# Mutating a minibinder against an iron-dependent repressor DNA-binding domain protein

The target was an iron-dependent repressor DNA-binding domain protein from Oscillospiraceae.

Target sequence: MELSQTACRYLLTIYELGGGLDAVRSVDVSRRLNVAASSVAHMLGILDREGMIERRRYGRVRLTPDGLRSANRLYTDRMLLETYLREHLGVDGDTARLDADRCLCCLSPTTRELMNEMVLSGTPMPSVLFRQAMCS

Starting binder: MSVAEEYAKALELADRVTKAAKAGRLPRDIVEAFQDNAYIMLRNMKRQGAPEEEQEELKERVQKILQ

Backbone model:
């Protein structure tokens, strides 16, 4: 299942607030995302129906095993995007962290996967590859 | 996604992160965050009843990330 941009941000928020496994209060999600409680209630309802979260007592929610897998993957992708910005584009660390946070959920999964491959595999810069081909 | 698929993907990621870190492609703070994130995944496998040997193998791979 492919989650909406908003759903991805909610999953990441729940993941960070609860350290992945702990139940978190919906009010804390509202505060972290700076959105109205009614908006939070609506999105949590969608995530519940999708099997990504489960409701707990006292207005708390927790990631299901499926929800945690999705959020863990998104968190991983954000770290790789931050690395790409820092190491391949030379963006300073604070800016790279903010840009990765803002941009991750707007990128398609296909785009994220290609960026992840570049970061993890260490693909040479195009100018290096072009220069080597010219010398042969 | 099944628990078995989750395990296989976690192992692959740990190996790839380890290789990238040893090659100097990942900043230290990022490598540490990957390790923390992988420990959360291990706990998710445990709560789903993953075989203990798979849990131990992943744990060893995750510990290697910072070596």
């Amino acid at each position: 299942m492919e989650l909406s941009q908003t759903a991805c941000r909610y999953l990441l928020t729940i993941y960070e607030l609860g350290g992945g496994l702990d139940a978190v209060r919906s009010v804390d999600v509202s505060r972290r995302l700076n959105v109205a409680a009614s908006s939070v209630a609506h999105m949590l309802g969608i995530l519940d129906r999708e099997g990504m979260i489960e409701r707990r007592r006292y207005g708390r929610v927790r990631l299901t095993p499926d929800g945690l897998r999705s959020a863990n993957r998104l968190y991983t992708d954000r770290m790789l995007l931050e690395t790409y910005l820092r190491e391949h584009l030379g963006v300073d660390g604070d800016t790279a962290r903010l840009d990765a946070d803002r941009c991750l959920c707007c990128l398609s999964p296909t785009t994220r996967e290609l960026m992840n491959e570049m970061v993890l595999s260490g693909t040479p810069m195009p100018s290096v590859l072009f220069r080597q081909a010219m010398c042969s | 996604m099944s628990v078995a698929e989750e395990y296989a993907k976690a192992l692959e990621l740990a190996d790839r992160v380890t290789k990238a870190a040893k090659a100097g492609r990942l900043p230290r703070d990022i490598v540490e965050a990957f390790q923390d994130n992988a420990y959360i995944m291990l706990r998710n496998m445990k709560r789903q009843g993953a075989p203990e040997e798979e849990q131990e193998e992943l744990k060893e791979r995750v510990q290697k990330i910072l070596q």

All structures and binding changes described here came from computational prediction, and none was measured in the lab.

## The margins of the interface

Trial 1 made D36E in the binder's second helix, where the aspartate had no steady contact with the target. Computed binding went down sharply. The glutamate found no partner either, while binder A20 lost target L120 and binder N37 lost a hydrogen bond to the backbone of target N72. The effect may have been indirect, since nothing at position 36 explained it.

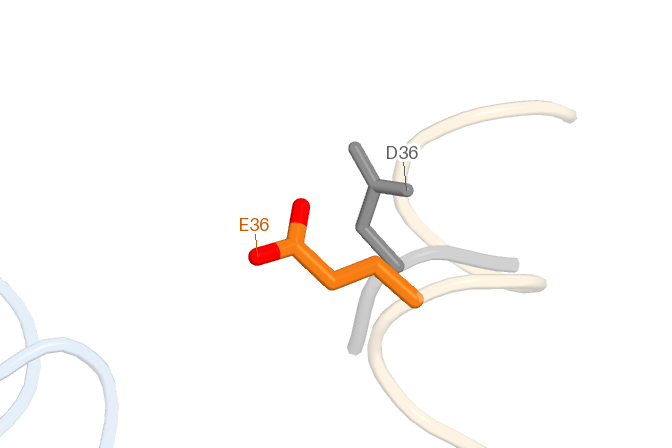
D36E, with the old side chain in gray and the new in orange; target residues, blue in close-ups, are too distant to appear here. Throughout, dashed lines are the polar contacts of just the one model drawn; the text goes by what most predictions agree on, which may be fewer bonds.

Trial 2 put V31T into the starting design, at another second-helix position without a steady target partner. It ranked far lower. The threonine also stayed off the target, and contacts around the binder's loop were reshuffled, with P27 trading target R86 for T83. These small shifts gave no clear reason for so large a drop.

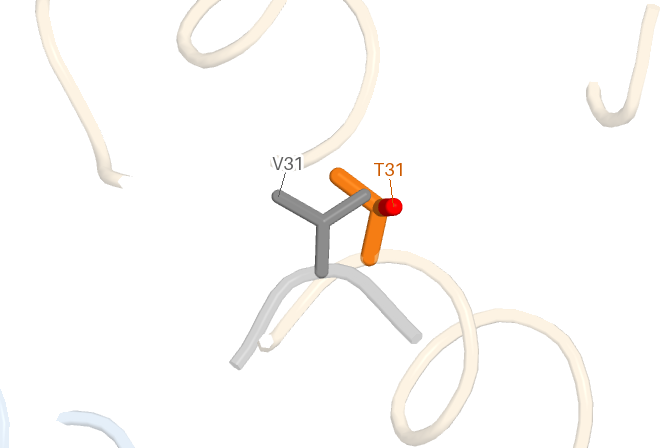
V31T, with no target residue near enough to be drawn.

In trial 3, E6Q neutralized a first-helix glutamate that lay against target R69 and formed a salt bridge with it. The mutation was predicted to be advantageous, and this design became the parent, the base for further mutations. Glutamine stayed against R69 and hydrogen bonded to it, suggesting that a neutral polar partner was enough. Binder Y7, L13 and V17 also gained contacts with target R69, R73 and L120, respectively, so the whole helix may have settled better.

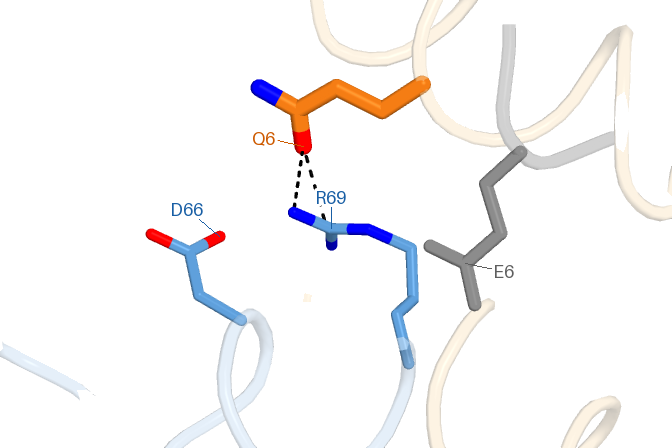
E6Q beside target D66 and R69.

## The two helices and the loop between them

Trial 4 combined I30R and R43G in the second helix. In the parent, I30 rested on target M79 and R43 on target L21. The pair was computed to be strongly unfavorable. R30 kept the M79 contact and formed a salt bridge with target E82, but it also came near the positive charge of target R86. G43 had no steady contact. Charge repulsion, lost packing and glycine's poor helix propensity were all plausible causes.

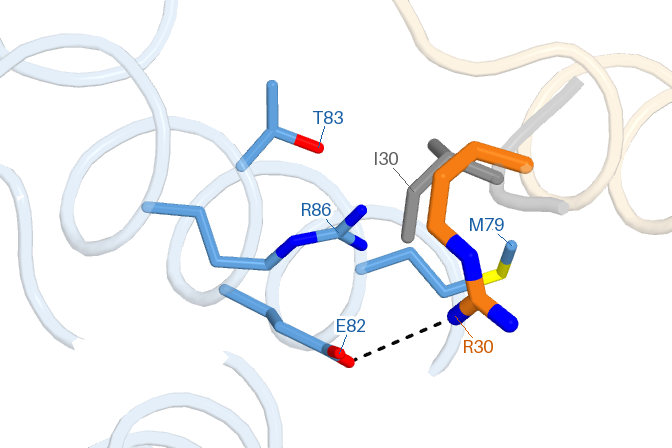
I30R among target M79, E82, T83 and R86.

Trial 5 brought in Y7L, R25K and I40L. Binder Y7 had touched target R69, R25 in the loop had hydrogen bonded to the backbone of target L120 and leaned on S121, and I40 had covered target Y15, G20 and L68. The variant ranked far below the parent. L7 lost R69, K25 moved its hydrogen bond to the S121 backbone, and L40 touched only target G19. Even conservative swaps rearranged the contacts, though the drop could not be assigned to any one mutation.

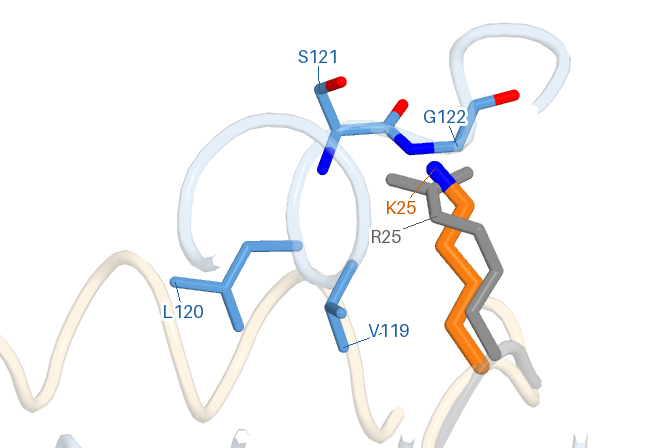
R25K near target V119, L120, S121 and G122.

Trial 6 paired I40K, at the same Y15, G20 and L68 patch of the target, with R47E. Binder R47 had lain against target P65, close to the like charge of target R62. Computed binding fell steeply. E47 did form a salt bridge with R62, but K40 reached only target Y15 and G19, and binder N37 lost target M79. The new charge pair probably could not make up for poorer nonpolar packing.

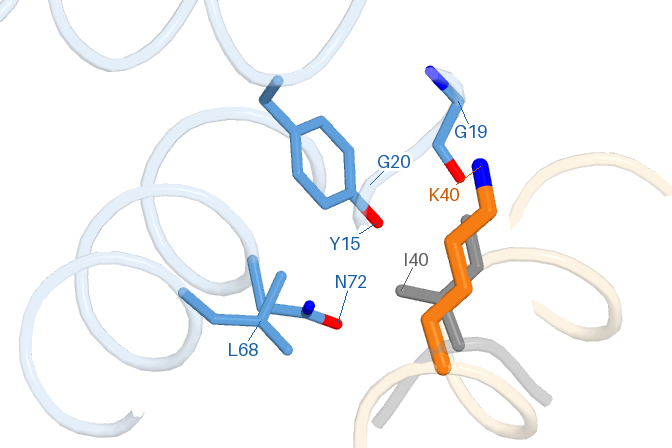
I40K with target Y15, G19, G20, L68 and N72.

Trial 7 introduced three aromatic residues through R16Y, V17W and I40Y. Binder R16 had formed a salt bridge with target E117, both R16 and V17 had touched target L120, and I40 had sat on the patch around target Y15. The combination was predicted to be very damaging. No reliable binding arrangement emerged, so there were no new contacts to interpret. Added bulk and the missing salt bridge may both have contributed.

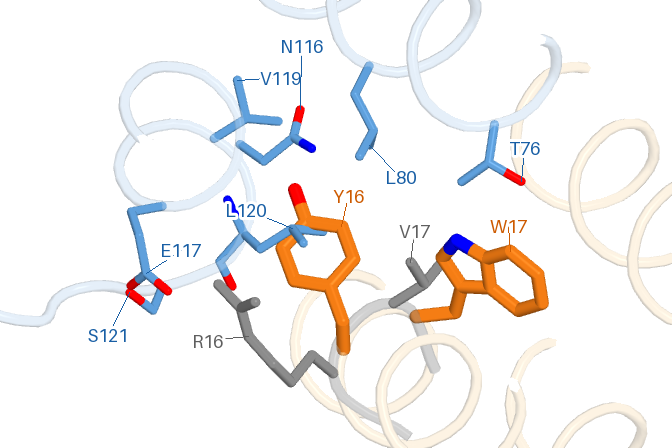
R16Y and V17W laid onto the parent's pose, near target residues including N116, E117 and L120.

In trial 8, M41A shortened a binder methionine that stretched across target R69 and N72. This design ranked much lower than the parent. Alanine only grazed N72, and nearby contacts went too, including binder Y7 with target R69 and binder N37 with target Y15. The long, flexible methionine probably filled space that a methyl group could not.

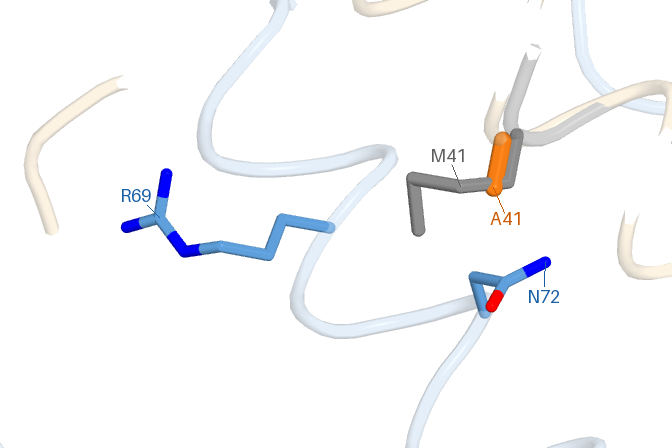
M41A facing target R69 and N72.

Trial 9 tested L26N in the binder's loop, where the leucine only brushed target T83 and V119. The mutation was predicted to be severely harmful, and the binder could no longer be placed with confidence. Such light contacts hardly explained this. The leucine may have held the loop and helices in shape, a job poorly suited to a polar asparagine.

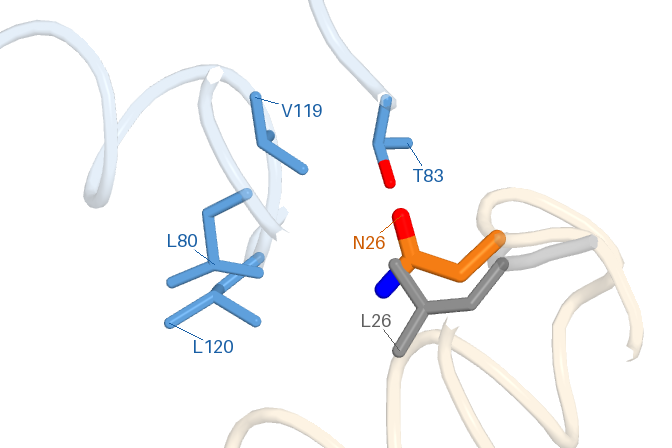
L26N laid onto the parent's pose, with target L80, T83, V119 and L120.

## The center, around target T76

Trial 10 made L13Y and F34L together. Binder L13 had touched target R73 and T76, and F34 had touched target M79. Computed binding went up, and both mutations were carried into the new parent. Y13 kept T76, while L34 contacted both T76 and M79. Binder A33 also reached M79, R25 reached target G122, and R47 gained a hydrogen bond to the backbone of target L63, although several first-helix contacts were lost. The smaller leucine may have let the second helix sit closer, but this trial did not separate the two mutations.

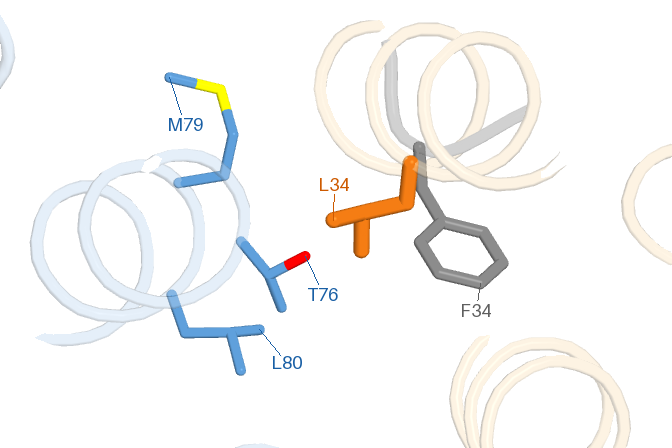
F34L against target T76, M79 and L80.

In trial 11, N37V replaced a binder asparagine that hydrogen bonded to target Y15, N72 and T76 and lay against Y75. The change was computed to be highly unfavorable, and it left no trustworthy model of the complex. Valine is similar in size, but its side chain can neither donate nor accept hydrogen bonds, so it probably left these polar target groups without a partner.

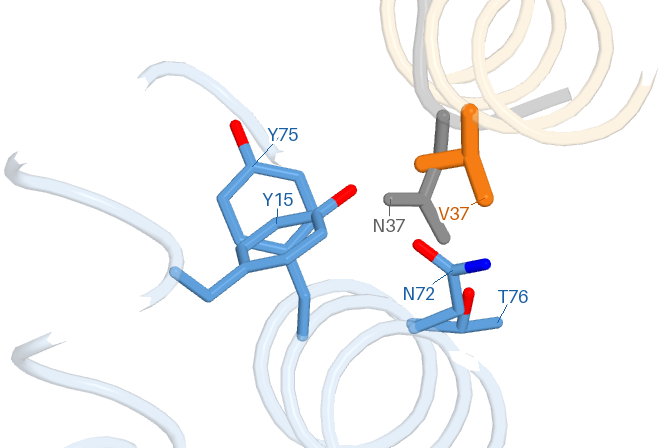
N37V among target Y15, N72, Y75 and T76.

## The ends of the second helix

Trial 12 combined D29Q and R47Y. Binder D29 had formed a salt bridge with target R86 while sitting near the like charge of E82. Binder R47, near target R62, had touched P65 and hydrogen bonded to the backbones of L63 and T64. The variant ranked far lower than the parent. Q29 had no steady partner, Y47 touched only target L21, and binder N44 lost its hold on P65. Removing two possible repulsions apparently did not offset the lost interactions.

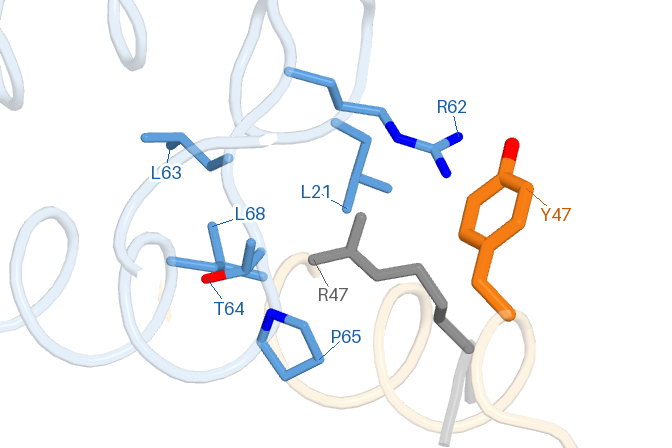
R47Y near target L21, R62, L63, T64, P65 and L68.

Trial 13 changed only that arginine, with R47N, again replacing the side chain that reached target L63, T64 and P65. The mutation was predicted to be tolerated, ranking about level with the parent, which was kept. Asparagine merely skimmed target L21, so the arginine's contacts seemed to bring little net benefit. Losing R47 was therefore unlikely to explain trials 6 and 12 by itself, though glutamate or tyrosine there could have had costs of their own.

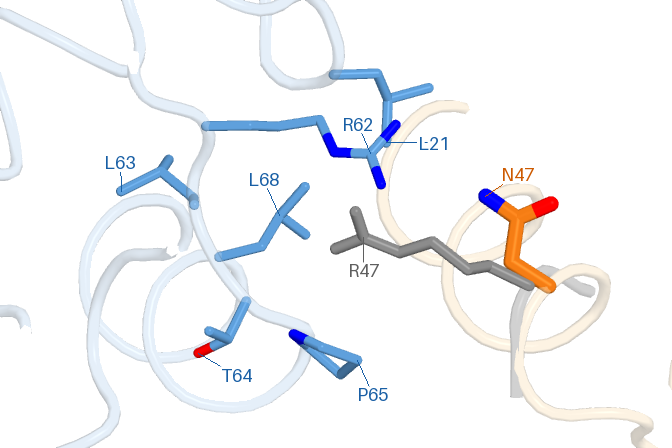
R47N near target L21, L68 and the stretch from R62 to P65.

## The patches around target L120, M79 and Y15

Trial 14 made A20I, P27A and L34M. Binder A20 had rested on target L120, P27 on target R86 and E87, and L34 on target T76 and M79. Together the mutations were predicted to be very harmful, and the binder's position became uncertain. Crowding at position 20, a looser loop without proline or a poorer fit at position 34 could each have been responsible.

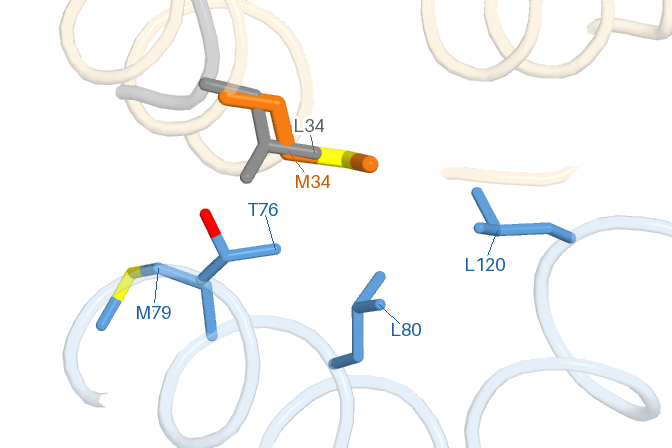
L34M laid onto the parent's pose, with target T76, M79, L80 and L120.

Trial 15 took R16Y on its own, replacing the binder arginine that paired with target E117 and lay along L120. Computed binding dropped a long way. Tyrosine kept the L120 contact but could not form the salt bridge, and binder R25 lost both its hydrogen bond to the L120 backbone and its contact with target S121. Arginine probably suited this spot because it offered both a nonpolar stem and a charged tip.

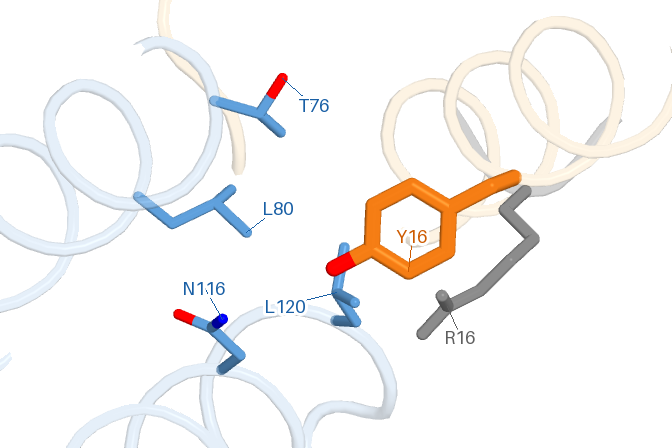
R16Y with the parent laid onto the new pose, near target T76, L80, N116 and L120.

In trial 16, I40E put a negative charge where the binder's isoleucine had covered target Y15, G20 and L68. It ranked far beneath the parent. The binder shifted on the target, E40 touched only target G19, and the backbone of binder N37 lost its hydrogen bond to target N72. A carboxylate is costly to strip of water, which likely made it a poor match for this largely nonpolar patch.

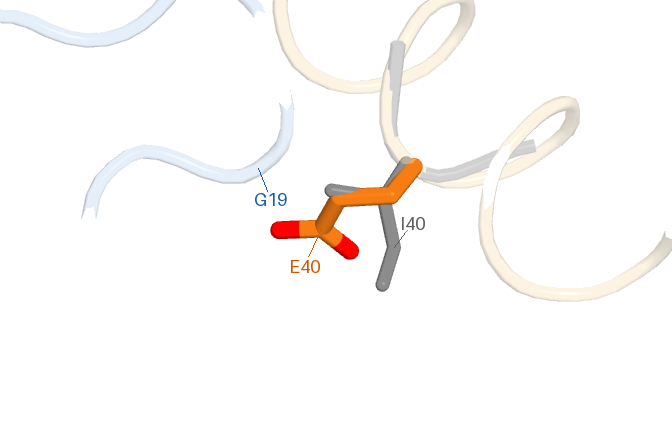
I40E beside target G19, with the parent laid onto the new pose.

Trial 17 tested A33W, at a binder alanine lying against target M79. The mutation was computed to be strongly unfavorable, with no dependable placement of the binder. Since a methyl group already reached the target here, there was probably no room for an indole ring.

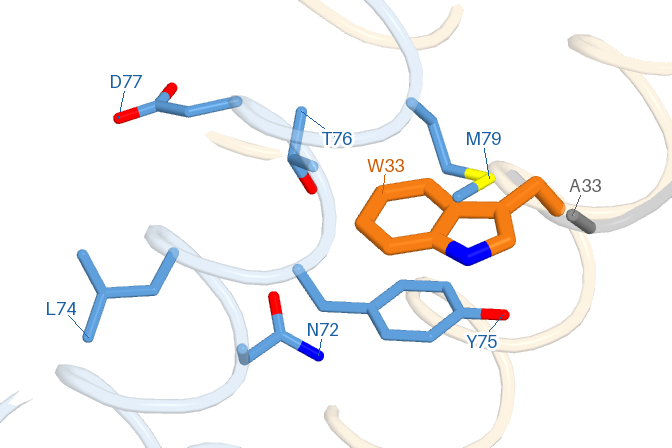
A33W laid onto the parent's pose, near target residues including Y75, T76 and M79.

Trial 18 made I40W, offering target Y15, G20 and L68 a much larger hydrophobic residue than the isoleucine they had touched. Computed binding went down heavily. Tryptophan contacted target Y15 and G19 but not L68, the backbone of binder N37 lost its bond to target N72, and binder N44 came off target P65. Every replacement at position 40 that could be placed had lost G20 and L68, suggesting that isoleucine's shape mattered as well as its hydrophobicity.

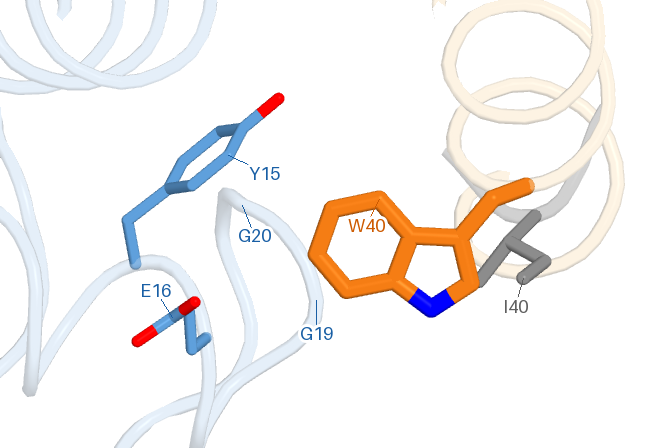
I40W with the parent laid onto the new pose, beside target Y15, E16, G19 and G20.

## Binder position 13 and sites away from the target

Trial 19 combined A4E, Y13L and V31T. Binder A4 and V31 had no steady target contacts, while Y13, here returned to the original leucine, had rested on target T76. The set was predicted to be helpful, and all three mutations were kept. E4 and T31 stayed off the target, and L13 only lightly touched target T76 and L120. Elsewhere, binder M1 gained target R69 and binder I30 gained target E82.

These contacts did not clearly explain the gain, and no single mutation could be credited. V31T alone had ranked far lower in trial 2, so its effect apparently depended on the surrounding sequence. The result also showed that Y13 was dispensable in this background.

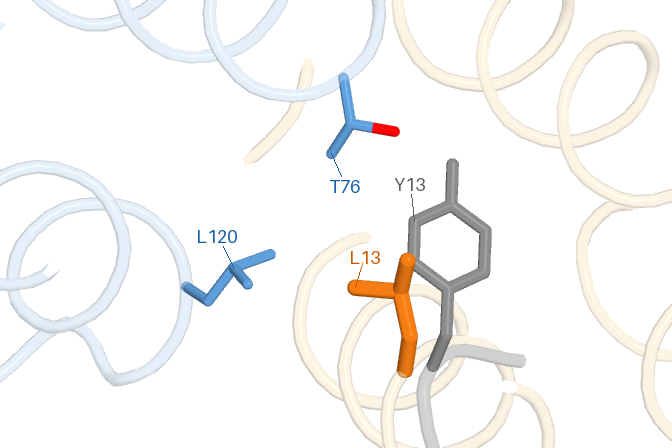
Y13L near target T76 and L120.

## The interface as a whole

The design from trial 19 was the best overall and ranked far higher than the start, from which it differed by A4E, E6Q, V31T and F34L. Its interface was predicted with confidence.

Final binder: MSVEEQYAKALELADRVTKAAKAGRLPRDITEALQDNAYIMLRNMKRQGAPEEEQEELKERVQKILQ

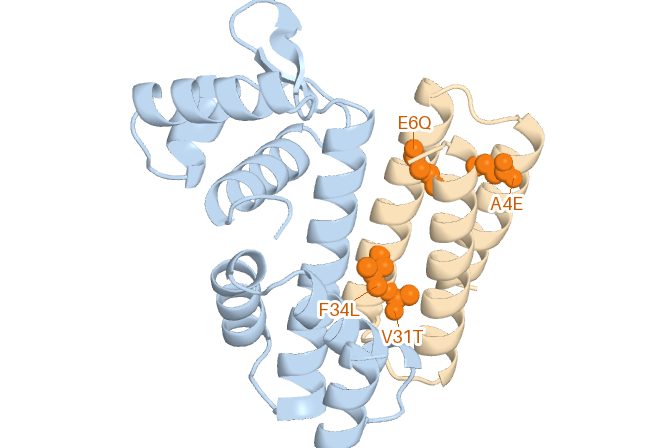
The final complex, with the target in pale blue, the binder in pale orange and the side chains that differ from the start as orange spheres.

The predictions favored a binder whose second helix carried a polar center with closely fitted nonpolar residues on either side. That meant asparagine at position 37 to hydrogen bond with target Y15, N72 and T76, isoleucine at 40 to span target Y15 and L68, and a long side chain such as methionine at 41 across target R69 and N72. Against target M79 they favored a small residue at 33 and, with less direct evidence, leucine at 34.

Outside that center, they favored arginine at binder position 16 for target E117 and L120, leucine over asparagine at 26 in the loop, and glutamine over glutamate at 6 beside target R69. Binder position 47 was more forgiving, accepting arginine or asparagine. The changes they argued against most clearly were removing the amide at 37 or the charge at 16, trimming 41, adding bulk at 33, and putting a charge or a large ring at 40.